Side-chain replacements in a nanobody against a bacterial MBL fold metallo-hydrolase

The target is a bacterial MBL fold metallo-hydrolase, possibly a single domain of it, with this sequence: MANLSPGRGIEVKYIIITHTHLDHLGAFQEVRAKLGAPVAIHKLEAGFLPSPPELTLEDGDLVSFGTVSLKVIHTPGHSQGSLCLLSGKHLLSGDTLFPGGPGKTWTPADFEQIVRSITEKLFILPDETLVYPGHGDDTILAKEKKEFAVFSSRPRTPGLCGDVLWLSS

The starting binder is a 115-residue nanobody: QVQLQESGGGLVQPGGSLRLSCAASGSISGIKFLGWYRQPPGKQREWVATILSDGTTLYADSVKGRFAISRDNAKNTVYLQMNDLKPEDTAVYYCNAHQGFLESWGQGTQVTVSS

Computed backbone of the complex, before any changes:
């Protein structure tokens, strides 16, 4: 879940949700009540929320507040409505891309989908793009492209999904 | 916000070598992304190299095999060793650091590769 963090003396303009997980739904209402800001989510994830979002997002949308602009990138695979957010050379990847591999997938079709999302939409970005996943360590796109090239040079294991690492698969 | 100061630029003949230094005003040990950019005359600034806190190095294709980035956390300094220099390497070189989304730049140091 991507969130534009609040601070003392800072007005929160939006709560942007990159995807939904069952373990995070309980906190949604608490966070919404505390922040009071409009909730934005991809239309394919909106039905999983306990109450409707104020905004639905689609691929290519821009979310602007002050001088900051975030480009919405729809990257299905981990979930159908998974989003990444791009601002300059900073990519908030949610659960789509992590150091060493994509986010978890549940079926081989979902794995192939997340790989298409990454290669067609993320790997077209400049090599110096900094990647900030929803949890864990950060990475840089040049590193992930290099490791993916190794992965893609090997025969694909049939039925691949789950927690996949580029170099170990 | 860390402050950065480059040094070590100068005039060098094609095929020569030069080592750039970037001194930081504070500790760099916790800074995940440190790097170098360059701006050739009349062109946009372009990425050269990045070094991560774990020592991983990444390079632009135009400099792979000729340039080496390194960091010395004890001295709070980032280096760029430039070998086999070519006229197209002529540029102002800038040191860069990211502390989260906070981006810091040095003032730049001129590198000129010319007969």
């Amino acid at each position: 879940m991507a969130n534009l963090s609040p601070g003392r003396g800072i007005e929160v303009k939006y709560i942007i949700i990159t995807h939904t997980h069952l373990d995070h739904l309980g906190a949604f209402q608490e966070v919404r009540a505390k922040l009071g800001a409009p909730v934005a989510i991809h239309k394919l994830e909106a039905g999983f929320l306990p109450s409707p979002p104020e905004l639905t997002l689609e691929d290519g949308d821009l979310v602007s507040f002050g001088t900051v602009s975030l480009k919405v990138i729809h990257t299905p695979g981990h979930s159908q409505g998974s989003l990444c957010l791009l601002s300059g050379k900073h990519l908030l990847s949610g659960d789509t891309l992590f150091p060493g591999g994509p986010g978890k997938t549940w079926t081989p079709a979902d794995f192939e989908q997340i790989v298409r999302s990454i290669t067609e939409k993320l790997f077209i970005l400049p090599d110096e793009t900094l990647v900030y996943p929803g949890h864990g360590d950060d990475t840089i796109l040049a590193k992930e492209k290099k490791e993916f090239a190794v992965f893609s040079s090997r025969p694909r294991t049939p039925g691949l999904c789950g927690d996949v690492l580029w170099l170990s698969s | 916000q860390v402050q950065l100061q480059e040094s070590g630029g100068g005039l060098v003949q094609p095929g020569g070598s030069l080592r750039l230094s970037c001194a930081a005003s504070g500790s760099i040990s916790g800074i995940k992304f440190l790097g170098w950019y360059r701006q050739p005359p009349g062109k946009q600034r372009e990425w050269v190299a990045t070094i991560l806190s774990d020592g991983t190095t990444l390079y632009a294709d135009s400099v792979k095999g000729r340039f080496a980035i390194s960091r010395d956390n004890a001295k709070n300094t980032v280096y760029l060793q430039m070998n086999d220099l070519k006229p197209e390497d002529t540029a102002v070189y800038y040191c860069n650091a990211h502390q989260g989304f906070l981006e810091s730049w040095g003032q730049g140091t001129q590198v000129t590769v010319s007969s």

All structures and effects described here are computed, and none is measured. Numbering is sequential along each chain, not by an antibody scheme.

The starting design sits across target strands, loops and a helix. In CDR1, Lys32 hydrogen-bonds to the backbone of target Asp138, and Phe33 rests on target Leu130, Asp138 and Thr139. In CDR2, Thr50 and Leu58 cover target Ile140. Framework Tyr37 joins His98 and Glu103 of CDR3 in polar bonds to target Lys89, while binder Phe101 lies against target His90, Leu92 and Tyr132. Every replacement is in the binder, and each variant is compared with the template, the best design so far.

The first variant combines Phe33 to Trp, Thr50 to Ile, Leu58 to Phe and Phe101 to Gly. Predicted binding is greatly reduced, and no reliable pose emerges. Larger side chains may crowd the surface around target Leu130 and Ile140, while glycine removes the ring that covered target His90 and Tyr132. The starting design remains the template.

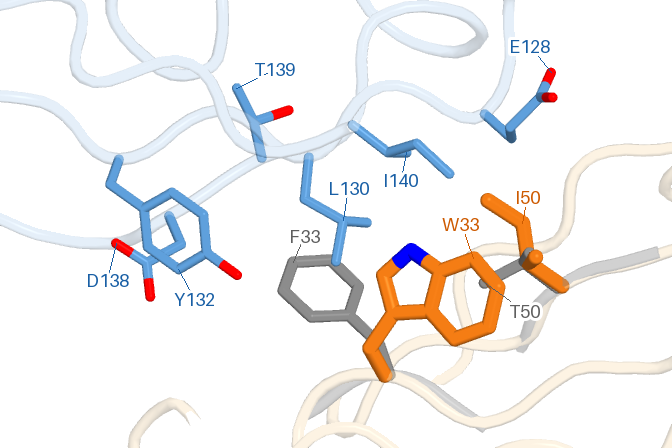
Phe33 to Trp and Thr50 to Ile laid onto the template's pose near target Leu130 and Ile140, with old side chains gray, new ones orange and target residues blue. In every panel, a dashed line is a polar contact in that particular model; a bond that most other predictions lack is treated as absent in the text.

With Asp54 to Arg and Leu58 to Val, predicted affinity increases. Asp54 had no steady partner, whereas arginine forms a salt bridge with target Asp137. The shorter Val58 keeps leucine's contacts with target Ile140, Ala142 and Lys143, and binder Trp47 and Thr56 now reach this patch too, although His98 loses its hydrogen bond to target Lys89. Either charge pairing or a closer fit could explain the gain. This variant becomes the template.

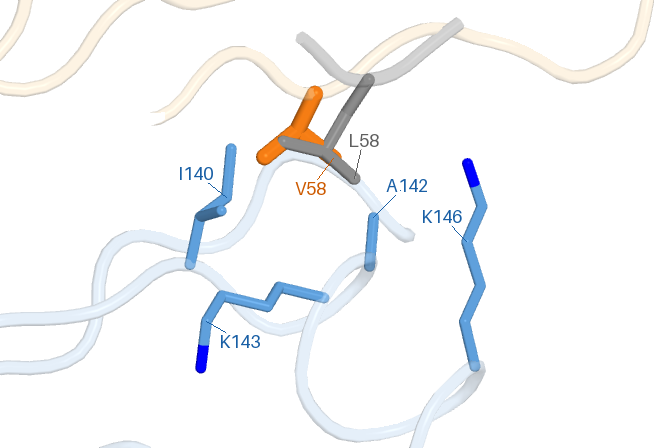
Leu58 to Val beside target Ile140, Ala142 and Lys143.

Asn96 to Leu with Phe101 to Trp is predicted to be harmful. Leu96 only grazes target Lys89. Trp101 keeps target His90 and Leu92 and reaches Leu70 and Ser87, but leaves Tyr132, while binder His98 slips off target His90. The larger ring may displace CDR3, and neither replacement is kept.

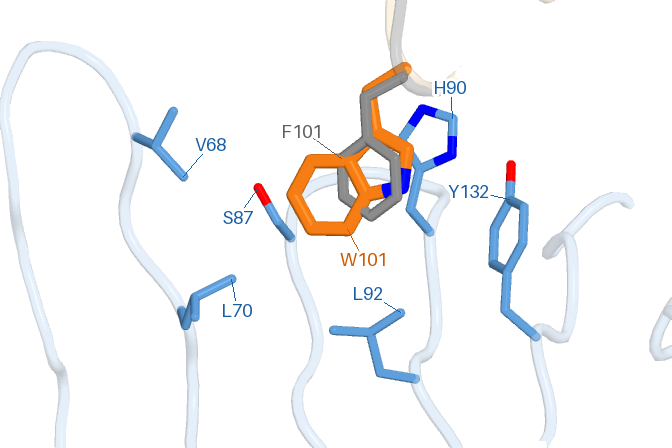
Phe101 to Trp among target Leu70, His90, Leu92 and Tyr132.

Lys32 to Arg together with Tyr59 to Trp is expected to help. Arg32 preserves the salt bridge that lysine makes with target Asp138 in the template and also lies against target Tyr132, as suits a flat, charged group. Trp59 retains tyrosine's backbone hydrogen bond to target Lys146. Binder Leu52 gains target Asp138, and Phe101 shifts from target Tyr132 toward Ser87. Both replacements enter the template.

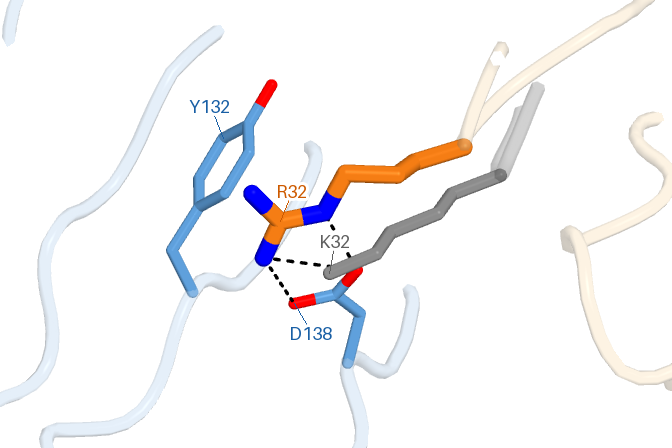
Lys32 to Arg beside target Tyr132 and Asp138.

Val58 to Leu and Phe101 to Tyr sharply reduce predicted binding. Leu58 loses target Ala142, and Tyr101 holds only His90 of the target's Val68, Ser87 and His90 patch. Binder His98 regains its bond to target Lys89, but Leu52 leaves target Asp138. Extra length at 58 or a hydroxyl at 101 may disturb the fit, and the template stands.

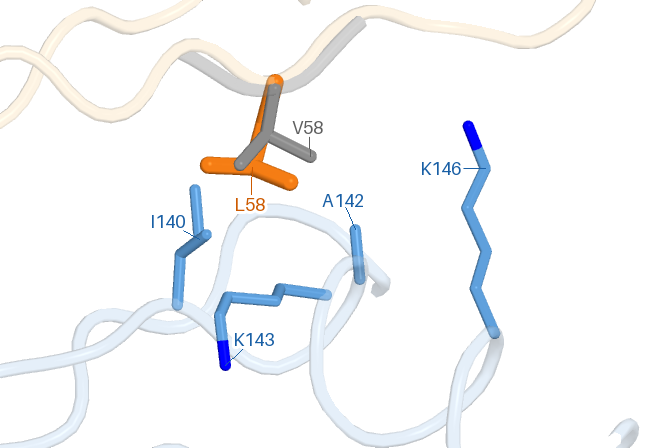
Val58 to Leu near target Ile140, Ala142 and Lys143.

The next variant carries Arg32 to Lys, Phe33 to Trp, Arg54 to Asn and Phe101 to Thr. Predicted affinity decreases steeply. Lys32 still pairs with target Asp138 but gives up Tyr132, Asn54 loses target Asp137, and the small Thr101 scarcely reaches target His90. Trp33 keeps phenylalanine's partners, yet binder Trp47 and Leu52 lose contacts. The loosening is too widespread to assign to one replacement, and all are dropped.

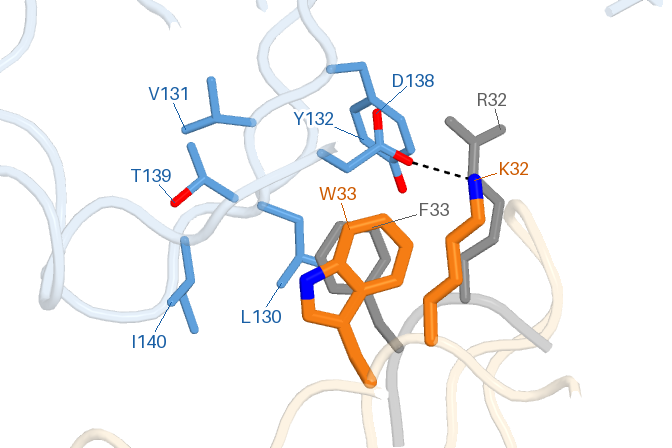
Phe33 to Trp and Arg32 to Lys near target Leu130, Tyr132 and Asp138.

Phe33 to Ala, Leu52 to His, Arg54 to Tyr and Phe101 to Gln are together predicted to be very harmful. The binder has no dependable placement. Shrinking Phe33 and making 52 and 101 polar plausibly strips nonpolar cover from target Leu130, Thr139 and Val68. The template is retained.

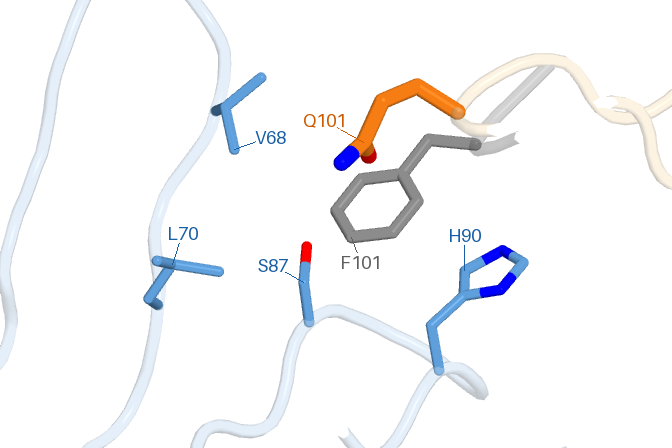
Phe101 to Gln laid onto the template's pose near target Val68, Ser87 and His90.

With Gly30 to Ser, Ile31 to Met, His98 to Val and Phe101 to Leu, predicted binding is improved. Positions 30 and 31 have no steady target contact before or after. Val98 only brushes the target strands, where histidine packed against target Lys89, His90 and Leu130, and Leu101 moves from the target's His90 patch to Tyr132. Binder Asn96 now hydrogen-bonds to target Lys89, Phe33 gains target Thr139, and Leu52 trades target Asp138 for Ile140. Smaller nonpolar side chains may let CDR3 settle better, though none is tested alone. All four are carried forward.

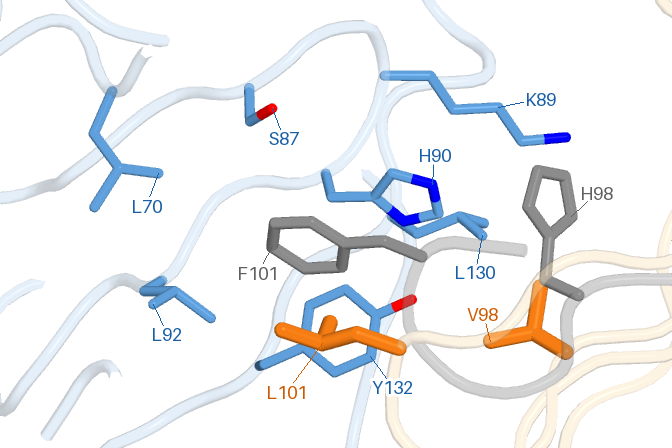
Phe101 to Leu and His98 to Val near target Lys89, His90, Leu130 and Tyr132.

Phe33 to Arg, Leu52 to Val, Asn96 to Ser and Glu103 to Ala are expected to hurt badly. No convincing pose is found. The set puts a charge where a ring covered target Leu130, shortens the side chain on target Ile140, and replaces both CDR3 partners of target Lys89. Any of these could matter, and none is adopted.

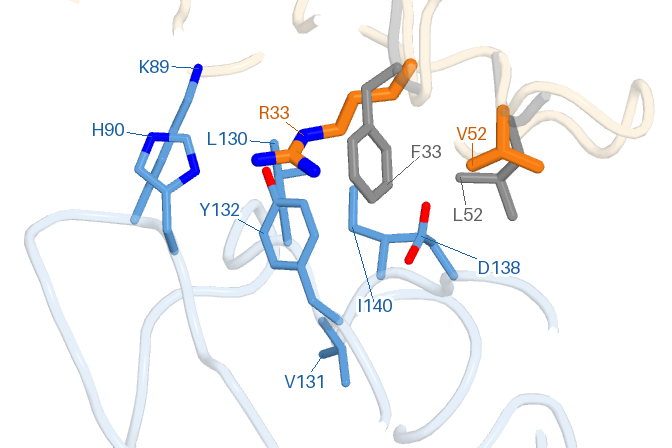
Phe33 to Arg and Leu52 to Val laid onto the template's pose near target Leu130, Asp138 and Ile140.

For Phe33 to Trp, Thr50 to Gly, Thr56 to Ser and Gly100 to Asp, predicted affinity decreases. Trp33 keeps target Leu130 but swaps Tyr132, Asp138 and Thr139 for Ile140. Gly50 and Ser56 lose the threonines' contacts with target Ile140 and Lys143, and Asp100 finds no partner. New polar links, from binder Ser53 to target Asp138 and binder Asp61 to target Lys146, apparently cannot offset the lost packing. The template stays.

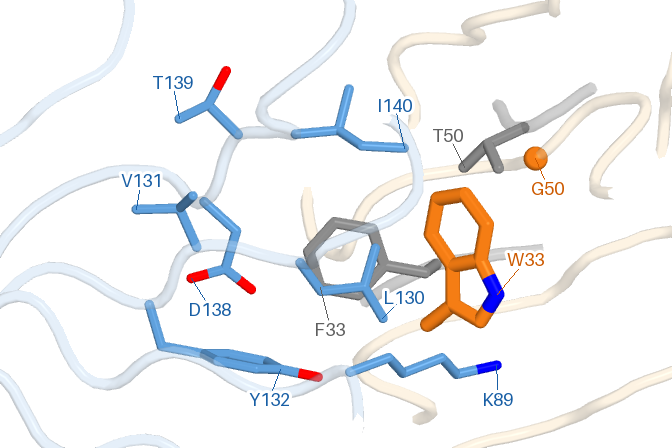
Phe33 to Trp and Thr50 to Gly near target Leu130, Tyr132 and Ile140.

Ser29 to Ala with Ser53 to Arg leaves predicted binding essentially unchanged. Neither position steadily touches the target in either form, which probably explains the tolerance. Binder Val98 rests more firmly on target Tyr132, but the variant is not taken up.

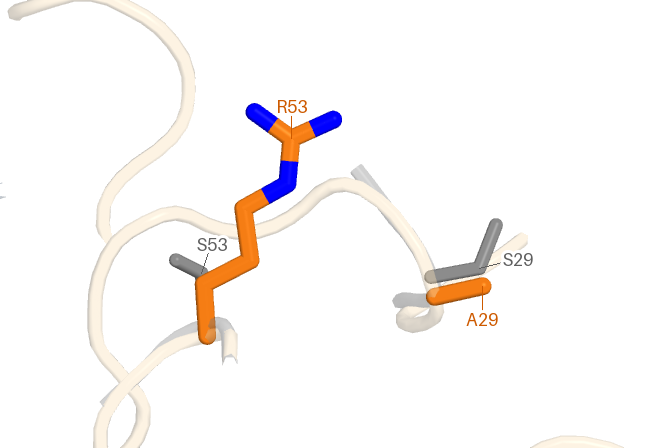
Ser53 to Arg and Ser29 to Ala, with no target residue close enough to be drawn.

Combining Arg32 to Thr, Phe33 to Trp, Val58 to Arg and Val98 to Pro causes a large fall in predicted affinity. The pose becomes uncertain. Threonine cannot form the salt bridge to target Asp138, arginine at 58 would bring like charge toward target Lys143, and proline may distort CDR3. These are possible causes only, and the template is kept.

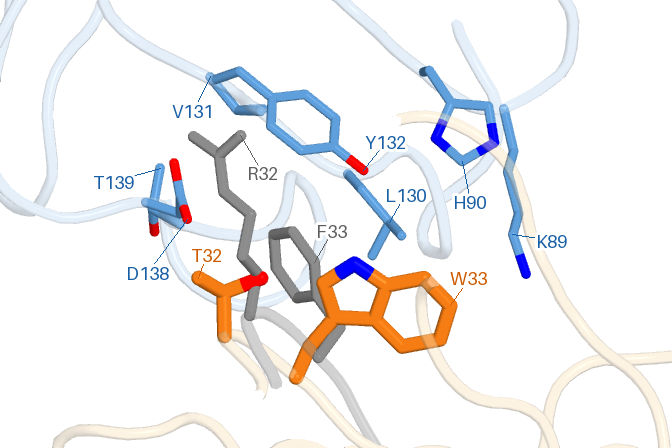
Phe33 to Trp and Arg32 to Thr laid onto the template's pose near target Leu130, Tyr132 and Asp138.

Met31 to Phe and Arg54 to Asn are predicted to be harmless, with no clear gain. Position 31 stays out of contact, and Asn54 gives up the salt bridge to target Asp137. That bridge therefore seems dispensable here, hinting that Val58 mattered more when it arrived with Arg54. The template keeps Met31 and Arg54.

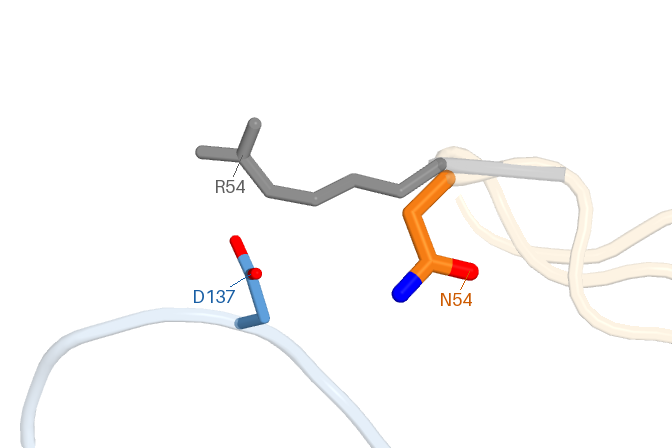
Arg54 to Asn beside target Asp137.

Ser53 to Arg, now paired with Thr57 to Ile, makes little difference to predicted affinity. Neither site has a steady target partner before or after. Binder Lys64 approaches the like-charged target Lys146 and Val98 firms up on target Tyr132, with no evident net effect. The template is unaltered.

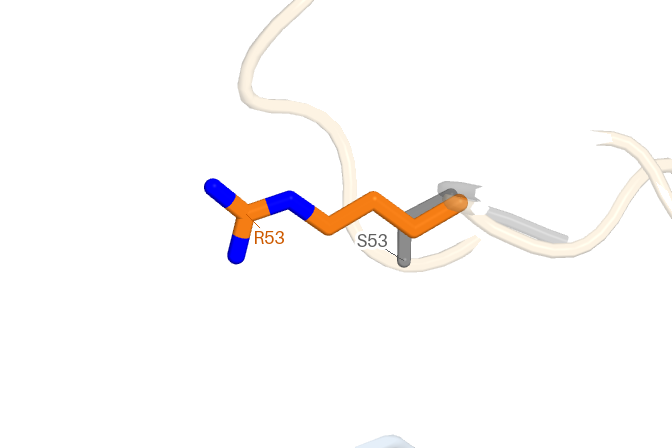
Ser53 to Arg, with no target residue near enough to be drawn.

With Thr57 to Ile and Trp59 to Tyr, predicted binding is about the same. Ile57 stays clear of the target, and Tyr59 loses only tryptophan's faint touch on target Lys146. This suggests that Arg32 contributed more than Trp59 to their shared gain, although the template has changed since. Neither replacement is adopted.

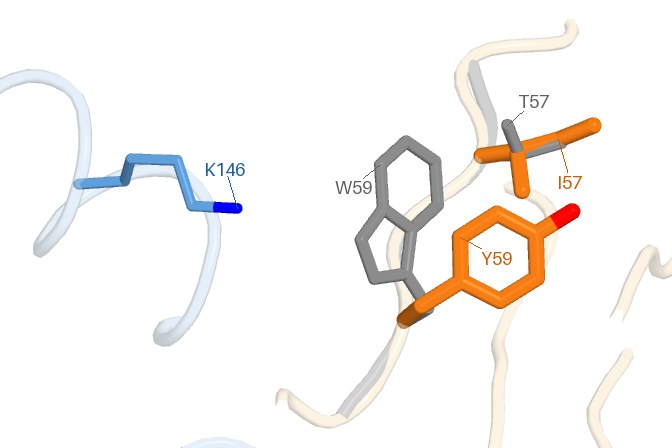
Trp59 to Tyr and Thr57 to Ile near target Lys146.

Thr57 to Ile with Gln99 to Pro is expected neither to help nor to hurt. Both positions remain without steady contact. Binder Asp61 pairs with target Lys146, and Val98 and Leu101 settle on target Leu130 and His90, while Phe33 loses target Thr139. These shifts appear to balance, and the template holds.

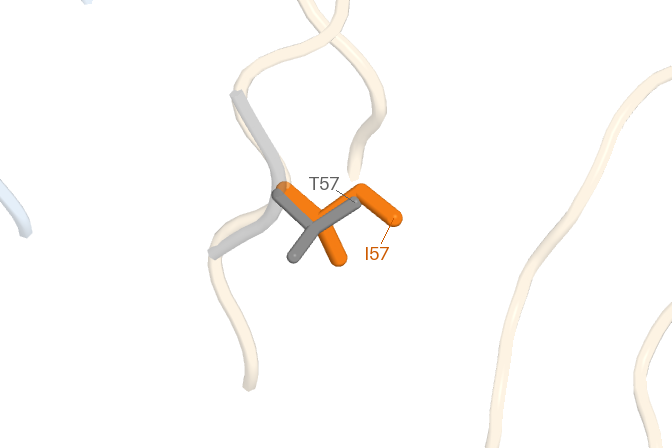
Thr57 to Ile, with no target residue close enough to be shown.

The best design overall differs from the start by Ser30, Met31, Arg32, Arg54, Val58, Trp59, Val98 and Leu101. Its predicted binding is greatly improved, and its interface is modelled with confidence: QVQLQESGGGLVQPGGSLRLSCAASGSISSMRFLGWYRQPPGKQREWVATILSRGTTVWADSVKGRFAISRDNAKNTVYLQMNDLKPEDTAVYYCNAVQGLLESWGQGTQVTVSS

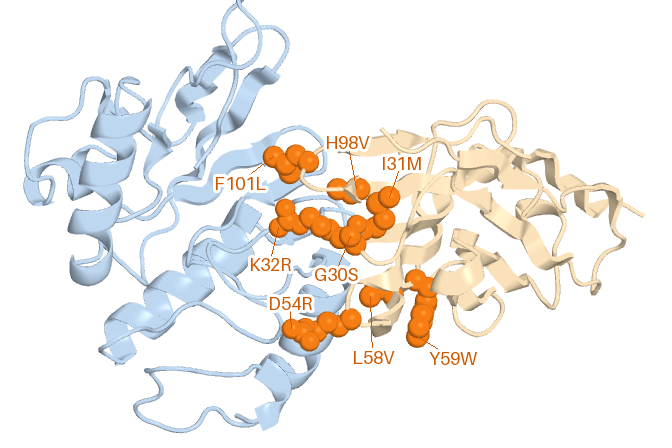
The final complex, with the target pale blue, the binder pale orange and side chains that differ from the start as orange spheres.

For this target, the predictions favor closely fitted nonpolar packing bordered by matching charges. Binder Phe33 covers target Leu130 and Tyr132, and every variant replacing it fares worse, though always with other changes present. Arginine at binder position 32 suits target Asp138 and Tyr132 together. Target Ile140 is best served by binder Trp47, Thr50, Leu52 and a compact Val58, with Thr56 on target Lys143. Target Lys89 takes polar partners in binder Tyr37, Asn96 and Glu103, and the nearby strands suit modest nonpolar side chains, Val98 and Leu101. Binder Arg54 complements target Asp137 but appears optional, and positions 29, 31, 53, 57, 59 and 99 tolerate the replacements tried. With the caution that all replacements come in groups, the predictions argue against extra bulk at 33, 58 or 101, a tiny or polar residue at 101, and removing the partners of target Lys89, Asp138 or Ile140.